An aspartate in the middle of an unbroken run of acidic residues marked the site on this target, a polyphenol oxidase C-terminal domain-containing protein from Pentapetalae. The binder was an antibody Fv, made of a heavy-chain and a light-chain variable domain. All structures and binding changes described here were predicted by computation, and none was observed in an experiment.

The target sequence was: MAGIPTTPATFPMSLDKPTTVMVARPAKKEREKEEEEVLVIEGIEINRNEFVKFDVFINDEDEETAAGGGAEKAECAGSFVNVPHKHRNGHSGDGGKVKKTQLRIGISELLEDLGVEEDDEDVVVKLVPRCENVHVTIGGIKIENE

The starting design was: VH: QVQLQESGPGLVKPSETLSLTCTVSGFSISRSKWHWVRQAPGKGLEWLGVISKSGTTYYNTPFTSRLTISVDTSKNQFSLKLSSVTAADTAVYYCARQYYGRLQHWGQGTLVTVSS VL: EIVLTQSPDFQSVTPKEKVTITCRASQSVGYVLHWYQQKPDQSPKLLIKHANMLSSGIPSRFSGSGSGTDFTLTINSLEAEDAATYYCQQGVNGPSTFGQGTKLEIK

Predicted complex (target, then binder):
Amino acid sequence: MAGIPTTPATFPMSLDKPTTVMVARPAKKEREKEEEEVLVIEGIEINRNEFVKFDVFINDEDEETAAGGGAEKAECAGSFVNVPHKHRNGHSGDGGKVKKTQLRIGISELLEDLGVEEDDEDVVVKLVPRCENVHVTIGGIKIENE
Amino acid sequence: QVQLQESGPGLVKPSETLSLTCTVSGFSISRSKWHWVRQAPGKGLEWLGVISKSGTTYYNTPFTSRLTISVDTSKNQFSLKLSSVTAADTAVYYCARQYYGRLQHWGQGTLVTVSS
Amino acid sequence: EIVLTQSPDFQSVTPKEKVTITCRASQSVGYVLHWYQQKPDQSPKLLIKHANMLSSGIPSRFSGSGSGTDFTLTINSLEAEDAATYYCQQGVNGPSTFGQGTKLEIK
């Protein structure tokens, strides 16, 4: 799949297929000192009762990653996993409840390993779902300094 | 930051081999893909080839029999050799760094003239 | 092989006017299409990446659009310094292709 357009606003979005988003890095001046660049995938909305897994890749130009495997690739930044909380049908009131969360991944070492230079102003983030028939919404993707 | 500089003879005789080197500074050559592109006087950009991080090369079809691209990691350089040149090979030759499918950084270019 | 065909080959334009340059691919390239500006006696410079995103330091009068096979570069209020040749380019994992170029001159 060729890249996904970044305009109009692509968020919130459903993650029902491999998705590629160009993400701006913090301005070069803002990346000073010992700060860590952190990839933030925010506004992740899921059904608590569903198994959800997706892998996160940076600057992965390989279209075959979506076909399976790839967690061992140099471009893999990490994964999101939700393991369903079972039973207590209707009693706790939380069955089927939407869960909103985020995923934060330190990426400074990864960017260095991938040969991303200080004047390279963006990265391409690929999200690859590893589960079927689930409802996952992504509210945003950004890179912050911490 | 990343800087590229082409070097080599500016004049090459017909039938001989054109040989150029691109010296990369501010960046490790092993961490990107590297391209050669040329431009004949008054003409458009012509892509010649690329060498990947693994050393795999891809050449533009008309050049597959005459073109060699190689890397010397100890010198942080990559090179172009084009054999059996003719006047049609007179051009400005550019080296470039690929970043996610695009040619992000370019050298200044060096003119190579093929003439007797 | 993917062939990129630009239109027009040449255009003489008046400052402050809107200029539109097109690039047509012989087969779909999705959004992976880039634009370069080359001024006389200079190296090409990345202008637009991924069809519609400006490279750092590029004036906002430049914009890009399109996907698949049809792409457009627009200069919304031409300035004299925009006199240059413009190229589209595709290539992700190996072979690359450039359009033939569009030369803009000031009237």

Residues were numbered sequentially along each chain, without an antibody numbering scheme, which made that aspartate Asp120 and the acidic run Glu117 to Asp122. In the starting model, the third heavy-chain loop lay against this stretch and reached across to target Asn59 and Glu61. The first heavy-chain loop met the end of a helix around target Glu112, while the light chain touched Glu61, Glu121, Asp122, Met22 and the target's N-terminal segment.

The first trial put glutamine in place of heavy-chain Tyr99, in the third loop. Relative to the starting design, predicted affinity was sharply lowered. The tyrosine had rested against target Val116 and Asp120 while hydrogen bonding to Asn59 and the backbone of Asp122. With glutamine, the antibody could not be placed reliably on the target, so its new contacts were unknown. Glutamine can form hydrogen bonds too, which suggested that the reach and flat surface of the ring mattered as well.

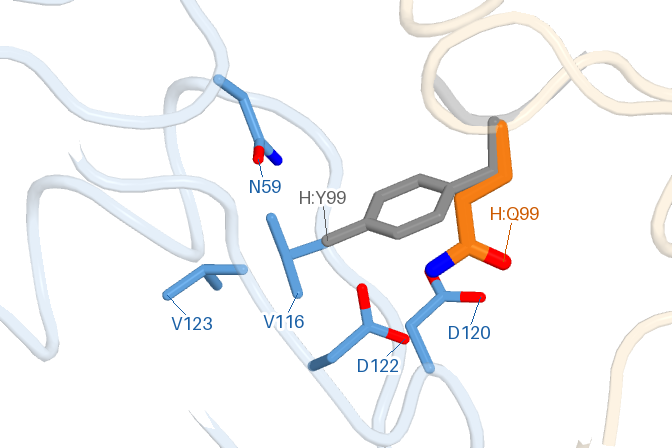
Glutamine (orange) in place of heavy-chain Tyr99 (gray), laid onto the earlier pose, with target Asn59, Val116, Asp120 and Asp122 in blue. Only one of the repeated predictions is pictured each time, with dashes for its possible hydrogen bonds; only those that persist from model to model count as bonds in the text.

The second trial combined asparagine in place of heavy-chain Tyr99 with valine in place of heavy-chain Tyr100. The pair reduced predicted affinity for the target. Tyr100 had lain against target Asn59, Glu61 and Val124, so neighbouring rings that both touched the target gave way to short side chains. No dependable binding geometry emerged. Lost packing was a plausible cause, but the cost could not be divided between the mutations.

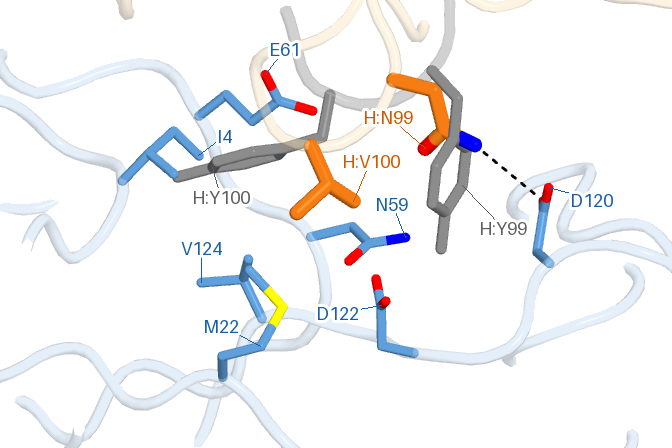
Asparagine and valine in place of heavy-chain Tyr99 and Tyr100, near target Asn59, Glu61, Asp120, Asp122 and Val124.

In the third trial, the variant with alanine in place of heavy-chain Tyr99 and tyrosine in place of light-chain Asn93 was predicted to bind far less tightly than the best design so far, still the starting one. Asn93, in the third light-chain loop, had touched target Glu61 and hydrogen bonded to its backbone. The new complex was too uncertain to interpret. Cutting Tyr99 back to a methyl group may have been enough to explain the loss, although the light-chain mutation was not tested alone.

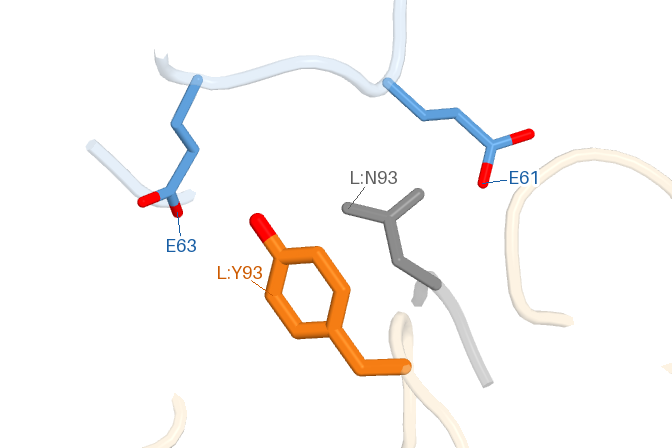
Tyrosine in place of light-chain Asn93, laid onto the earlier pose, with target Glu61 and Glu63.

The fourth trial used methionine in place of heavy-chain Tyr99 and glutamine in place of heavy-chain Tyr100. Modelled binding was severely impaired. The tyrosines had together covered the target from Asn59 and Glu61 across to Asp120 and Val124, whereas their replacements could not be located with confidence. Methionine is hydrophobic, but it is flexible and lacks a hydroxyl, so it probably made a poor substitute for Tyr99. The glutamine's share remained unknown.

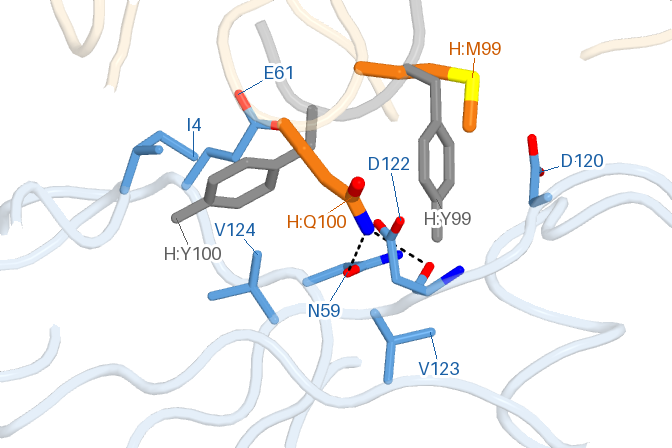
Methionine and glutamine in place of heavy-chain Tyr99 and Tyr100, near target Asn59, Glu61, Asp120, Asp122 and Val124.

In the fifth trial, tyrosine in place of heavy-chain Arg97 made the computed interaction much weaker than that of the best design so far. From the base of the third loop, the arginine had formed a salt bridge with target Asp120 and a hydrogen bond to the backbone of Gly115. The variant settled into no trustworthy arrangement. A neutral tyrosine cannot balance a carboxylate's charge, which was a likely reason for the loss.

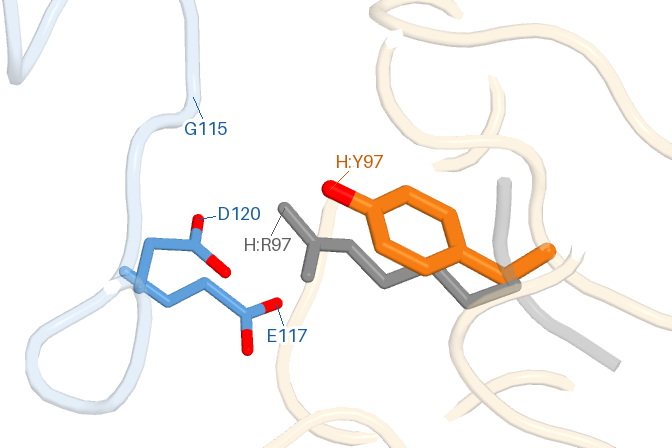
Tyrosine in place of heavy-chain Arg97, with target Gly115, Glu117 and Asp120.

The sixth trial paired aspartate in place of heavy-chain Gly26 with proline in place of heavy-chain Arg97. The predicted grip on the target loosened greatly. Gly26, in the first loop, had only grazed target Glu117, and the variant's own contacts could not be established. Either mutation could have hurt: aspartate brought negative charge toward an acidic surface, while proline removed the partner of target Asp120 and may have distorted the loop.

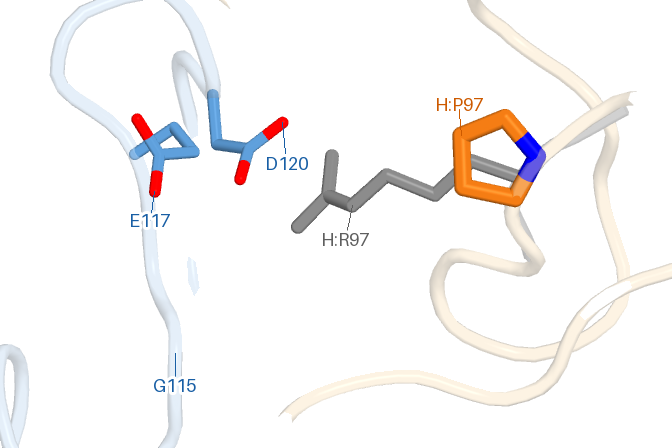
Proline in place of heavy-chain Arg97, laid onto the earlier pose, with target Gly115, Glu117 and Asp120.

The seventh trial introduced methionine in place of heavy-chain Lys53 and asparagine in place of heavy-chain Tyr99. Against the best design so far, computed affinity was greatly lowered. Lys53, in the second loop, had made only a glancing contact with target Leu114, and the variant had no well-defined position on the target. Losing the packing and hydrogen bonds of Tyr99 seemed the likelier cause, though removing a positive charge could have added to it.

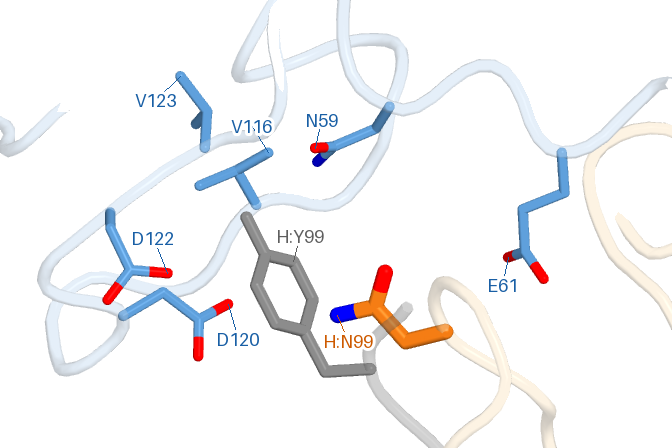
Asparagine in place of heavy-chain Tyr99, with target Asn59, Val116, Asp120 and Asp122.

In the eighth trial, glutamate in place of light-chain Tyr31 enhanced predicted affinity for the target. The tyrosine, in the first light-chain loop, had leaned on target Gly3, and the glutamate lay against Thr6 instead. It may have suited the N-terminal segment better, but it formed no salt bridge, and the contacts did not clearly explain the gain. The mutation was carried forward.

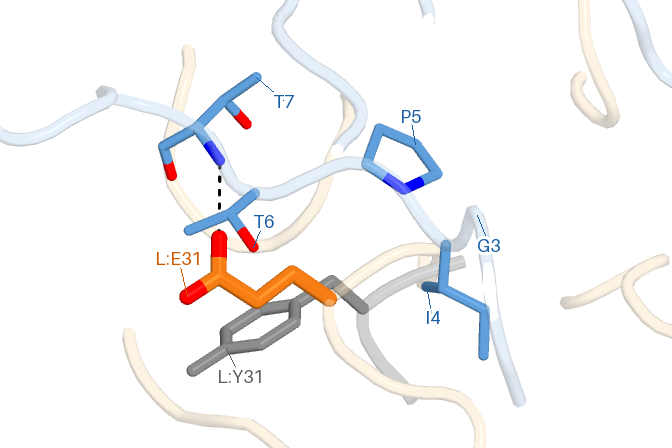
Glutamate in place of light-chain Tyr31, beside the target segment from Gly3 to Thr7.

The ninth trial's variant, with valine in place of heavy-chain Arg97, was expected to bind far less tightly than the best design so far. Valine is short and nonpolar, with no means of reproducing the arginine's bonds to target Asp120 and Gly115, and no reliable complex was obtained. Since a large and a small neutral replacement had each fared badly alone, the arginine's charge and hydrogen bonding appeared more important than its bulk.

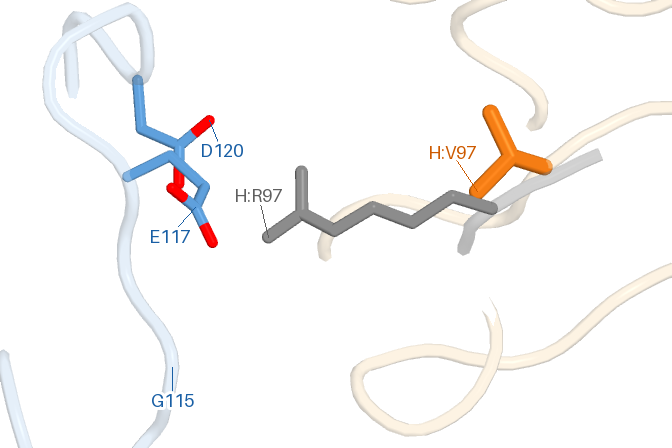
Valine in place of heavy-chain Arg97, with target Gly115, Glu117 and Asp120.

The tenth trial put asparagine in place of heavy-chain Arg31 and leucine in place of light-chain Asn93. Predicted binding was impaired. In the first heavy-chain loop, asparagine kept the arginine's contact with target Gly115 but lost its hydrogen bond to the backbone of Glu112. Light-chain Asn93 by then only brushed target Met1 and Glu63, and leucine brushed Met1 alone. Elsewhere, heavy-chain His105 gained a hydrogen bond to target Asp119. The loss of reach and charge at heavy-chain position 31 may have outweighed that gain, but neither mutation was isolated.

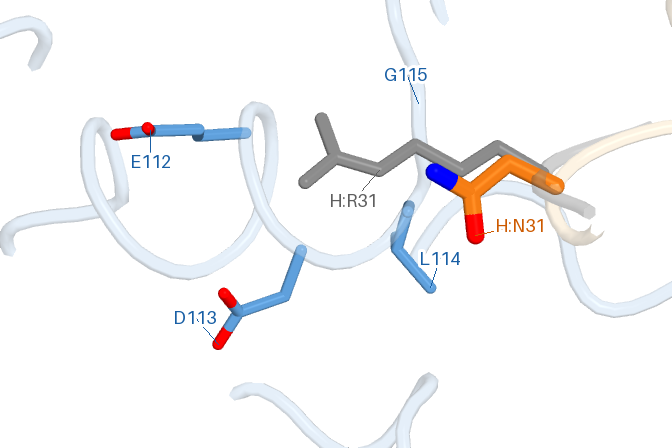
Asparagine in place of heavy-chain Arg31, with target Glu112, Asp113, Leu114 and Gly115.

In the eleventh trial, histidine in place of light-chain Ser56 made the modelled interaction much weaker than that of the best design so far. This serine, in the second light-chain loop, had hydrogen bonded to target Glu121. The variant's placement was too doubtful to show what histidine did, but its bulkier ring might not have fitted where a small hydroxyl had met the acidic run.

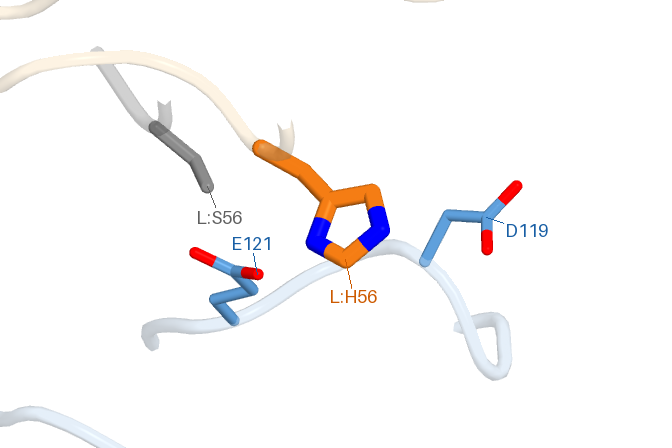
Histidine in place of light-chain Ser56, with target Asp119 and Glu121.

The twelfth trial placed arginine in place of light-chain Glu31, and the computed grip on the target loosened markedly. Glutamate had rested on target Thr6, while the arginine variant gave no credible bound structure. This position thus ranked glutamate above tyrosine and far above arginine, for reasons the contacts left unclear. An acidic site evidently did not make positive charge helpful everywhere, and the glutamate stayed.

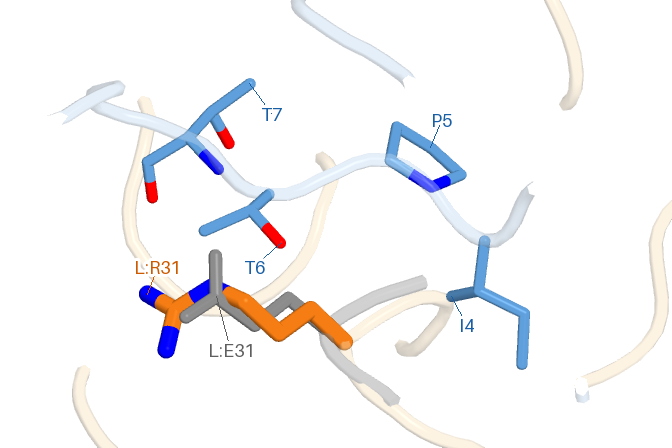
Arginine in place of light-chain Glu31, laid onto the earlier pose, with target Ile4, Pro5, Thr6 and Thr7.

The thirteenth trial brought lysine in place of heavy-chain Arg31 and serine in place of heavy-chain Gly101. Relative to the best design so far, predicted affinity was raised. Lysine, long and positive like arginine, kept both the hydrogen bond to the backbone of target Glu112 and the contact with Gly115. In the third loop, the backbone hydrogen bonds linking Gly101 and Tyr100 with target Glu61 disappeared, and serine scarcely reached that residue. Meanwhile, heavy-chain His105 gained a hydrogen bond to target Glu117, and light-chain Ser56 gained a backbone hydrogen bond with target Glu121. The antibody may have settled closer to the acidic run, though neither mutation could be credited alone. Both were kept.

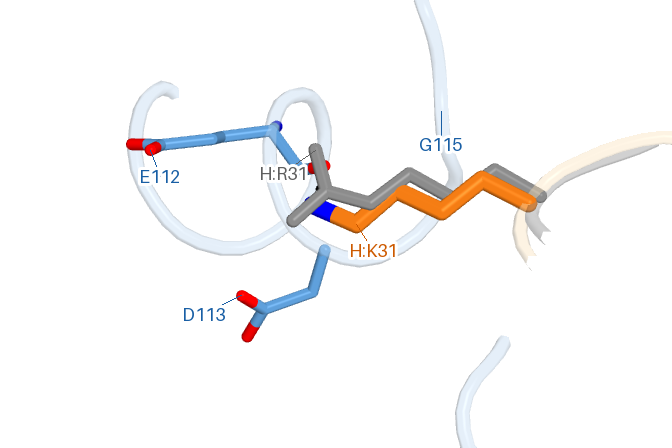
Lysine in place of heavy-chain Arg31, with target Glu112, Asp113 and Gly115.

In the fourteenth trial, leucine in place of heavy-chain Tyr100 enhanced modelled affinity for the target. Leucine retained the contacts with target Asn59 and Val124 and exchanged Glu61 for Ile4. A branched hydrocarbon side chain plausibly suited the nonpolar surfaces of Ile4 and Val124. Valine and glutamine had been tried here only alongside the loss of Tyr99, so those trials had never shown that position 100 needed a ring. The leucine was retained.

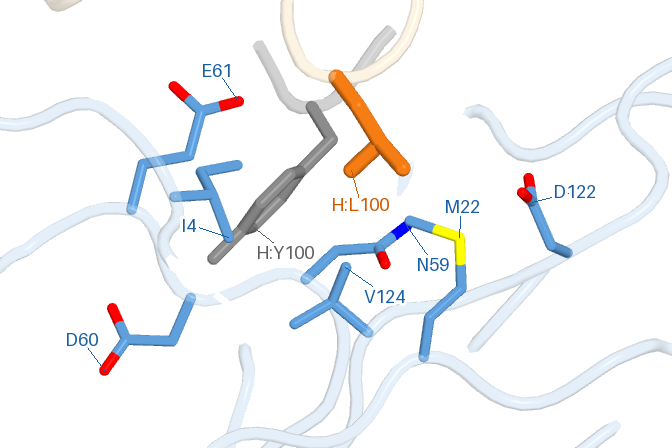
Leucine in place of heavy-chain Tyr100, with target Ile4, Asn59, Glu61 and Val124.

The best design overall carried heavy-chain Lys31, Ser101 and Leu100 together with light-chain Glu31. It was predicted to bind far better than the starting design, and its interface was modelled with confidence.

Its sequence was: VH: QVQLQESGPGLVKPSETLSLTCTVSGFSISKSKWHWVRQAPGKGLEWLGVISKSGTTYYNTPFTSRLTISVDTSKNQFSLKLSSVTAADTAVYYCARQYLSRLQHWGQGTLVTVSS VL: EIVLTQSPDFQSVTPKEKVTITCRASQSVGEVLHWYQQKPDQSPKLLIKHANMLSSGIPSRFSGSGSGTDFTLTINSLEAEDAATYYCQQGVNGPSTFGQGTKLEIK

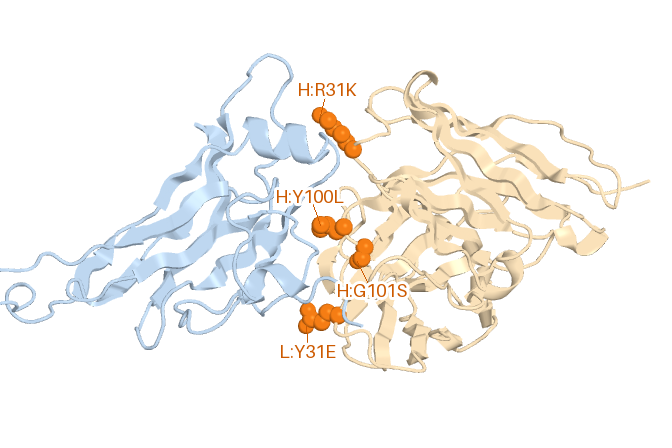
The whole final complex, with the target in pale blue, the binder in pale orange and the side chains that differ from the start as orange spheres.

Taken together, the predictions favored a binder anchored around target Asp120 by heavy-chain Arg97, which supplied a salt bridge, and heavy-chain Tyr99, which combined ring packing with hydrogen bonding. Around that core they favored leucine at heavy-chain position 100, a long, positive side chain at heavy-chain position 31 (lysine, in company with Ser101), a small hydrogen-bonding serine at light-chain position 56 and glutamate at light-chain position 31. Further salt bridges joined heavy-chain Lys33 to target Glu61, heavy-chain Arg102 to target Asp122, and light-chain Lys49 to target Glu121 and Asp122, although no trial tested them. The predictions argued against replacing heavy-chain Arg97 or Tyr99, against a bulky histidine at light-chain position 56, and against arginine at light-chain position 31, which faced the target's N-terminal segment rather than its acidic run.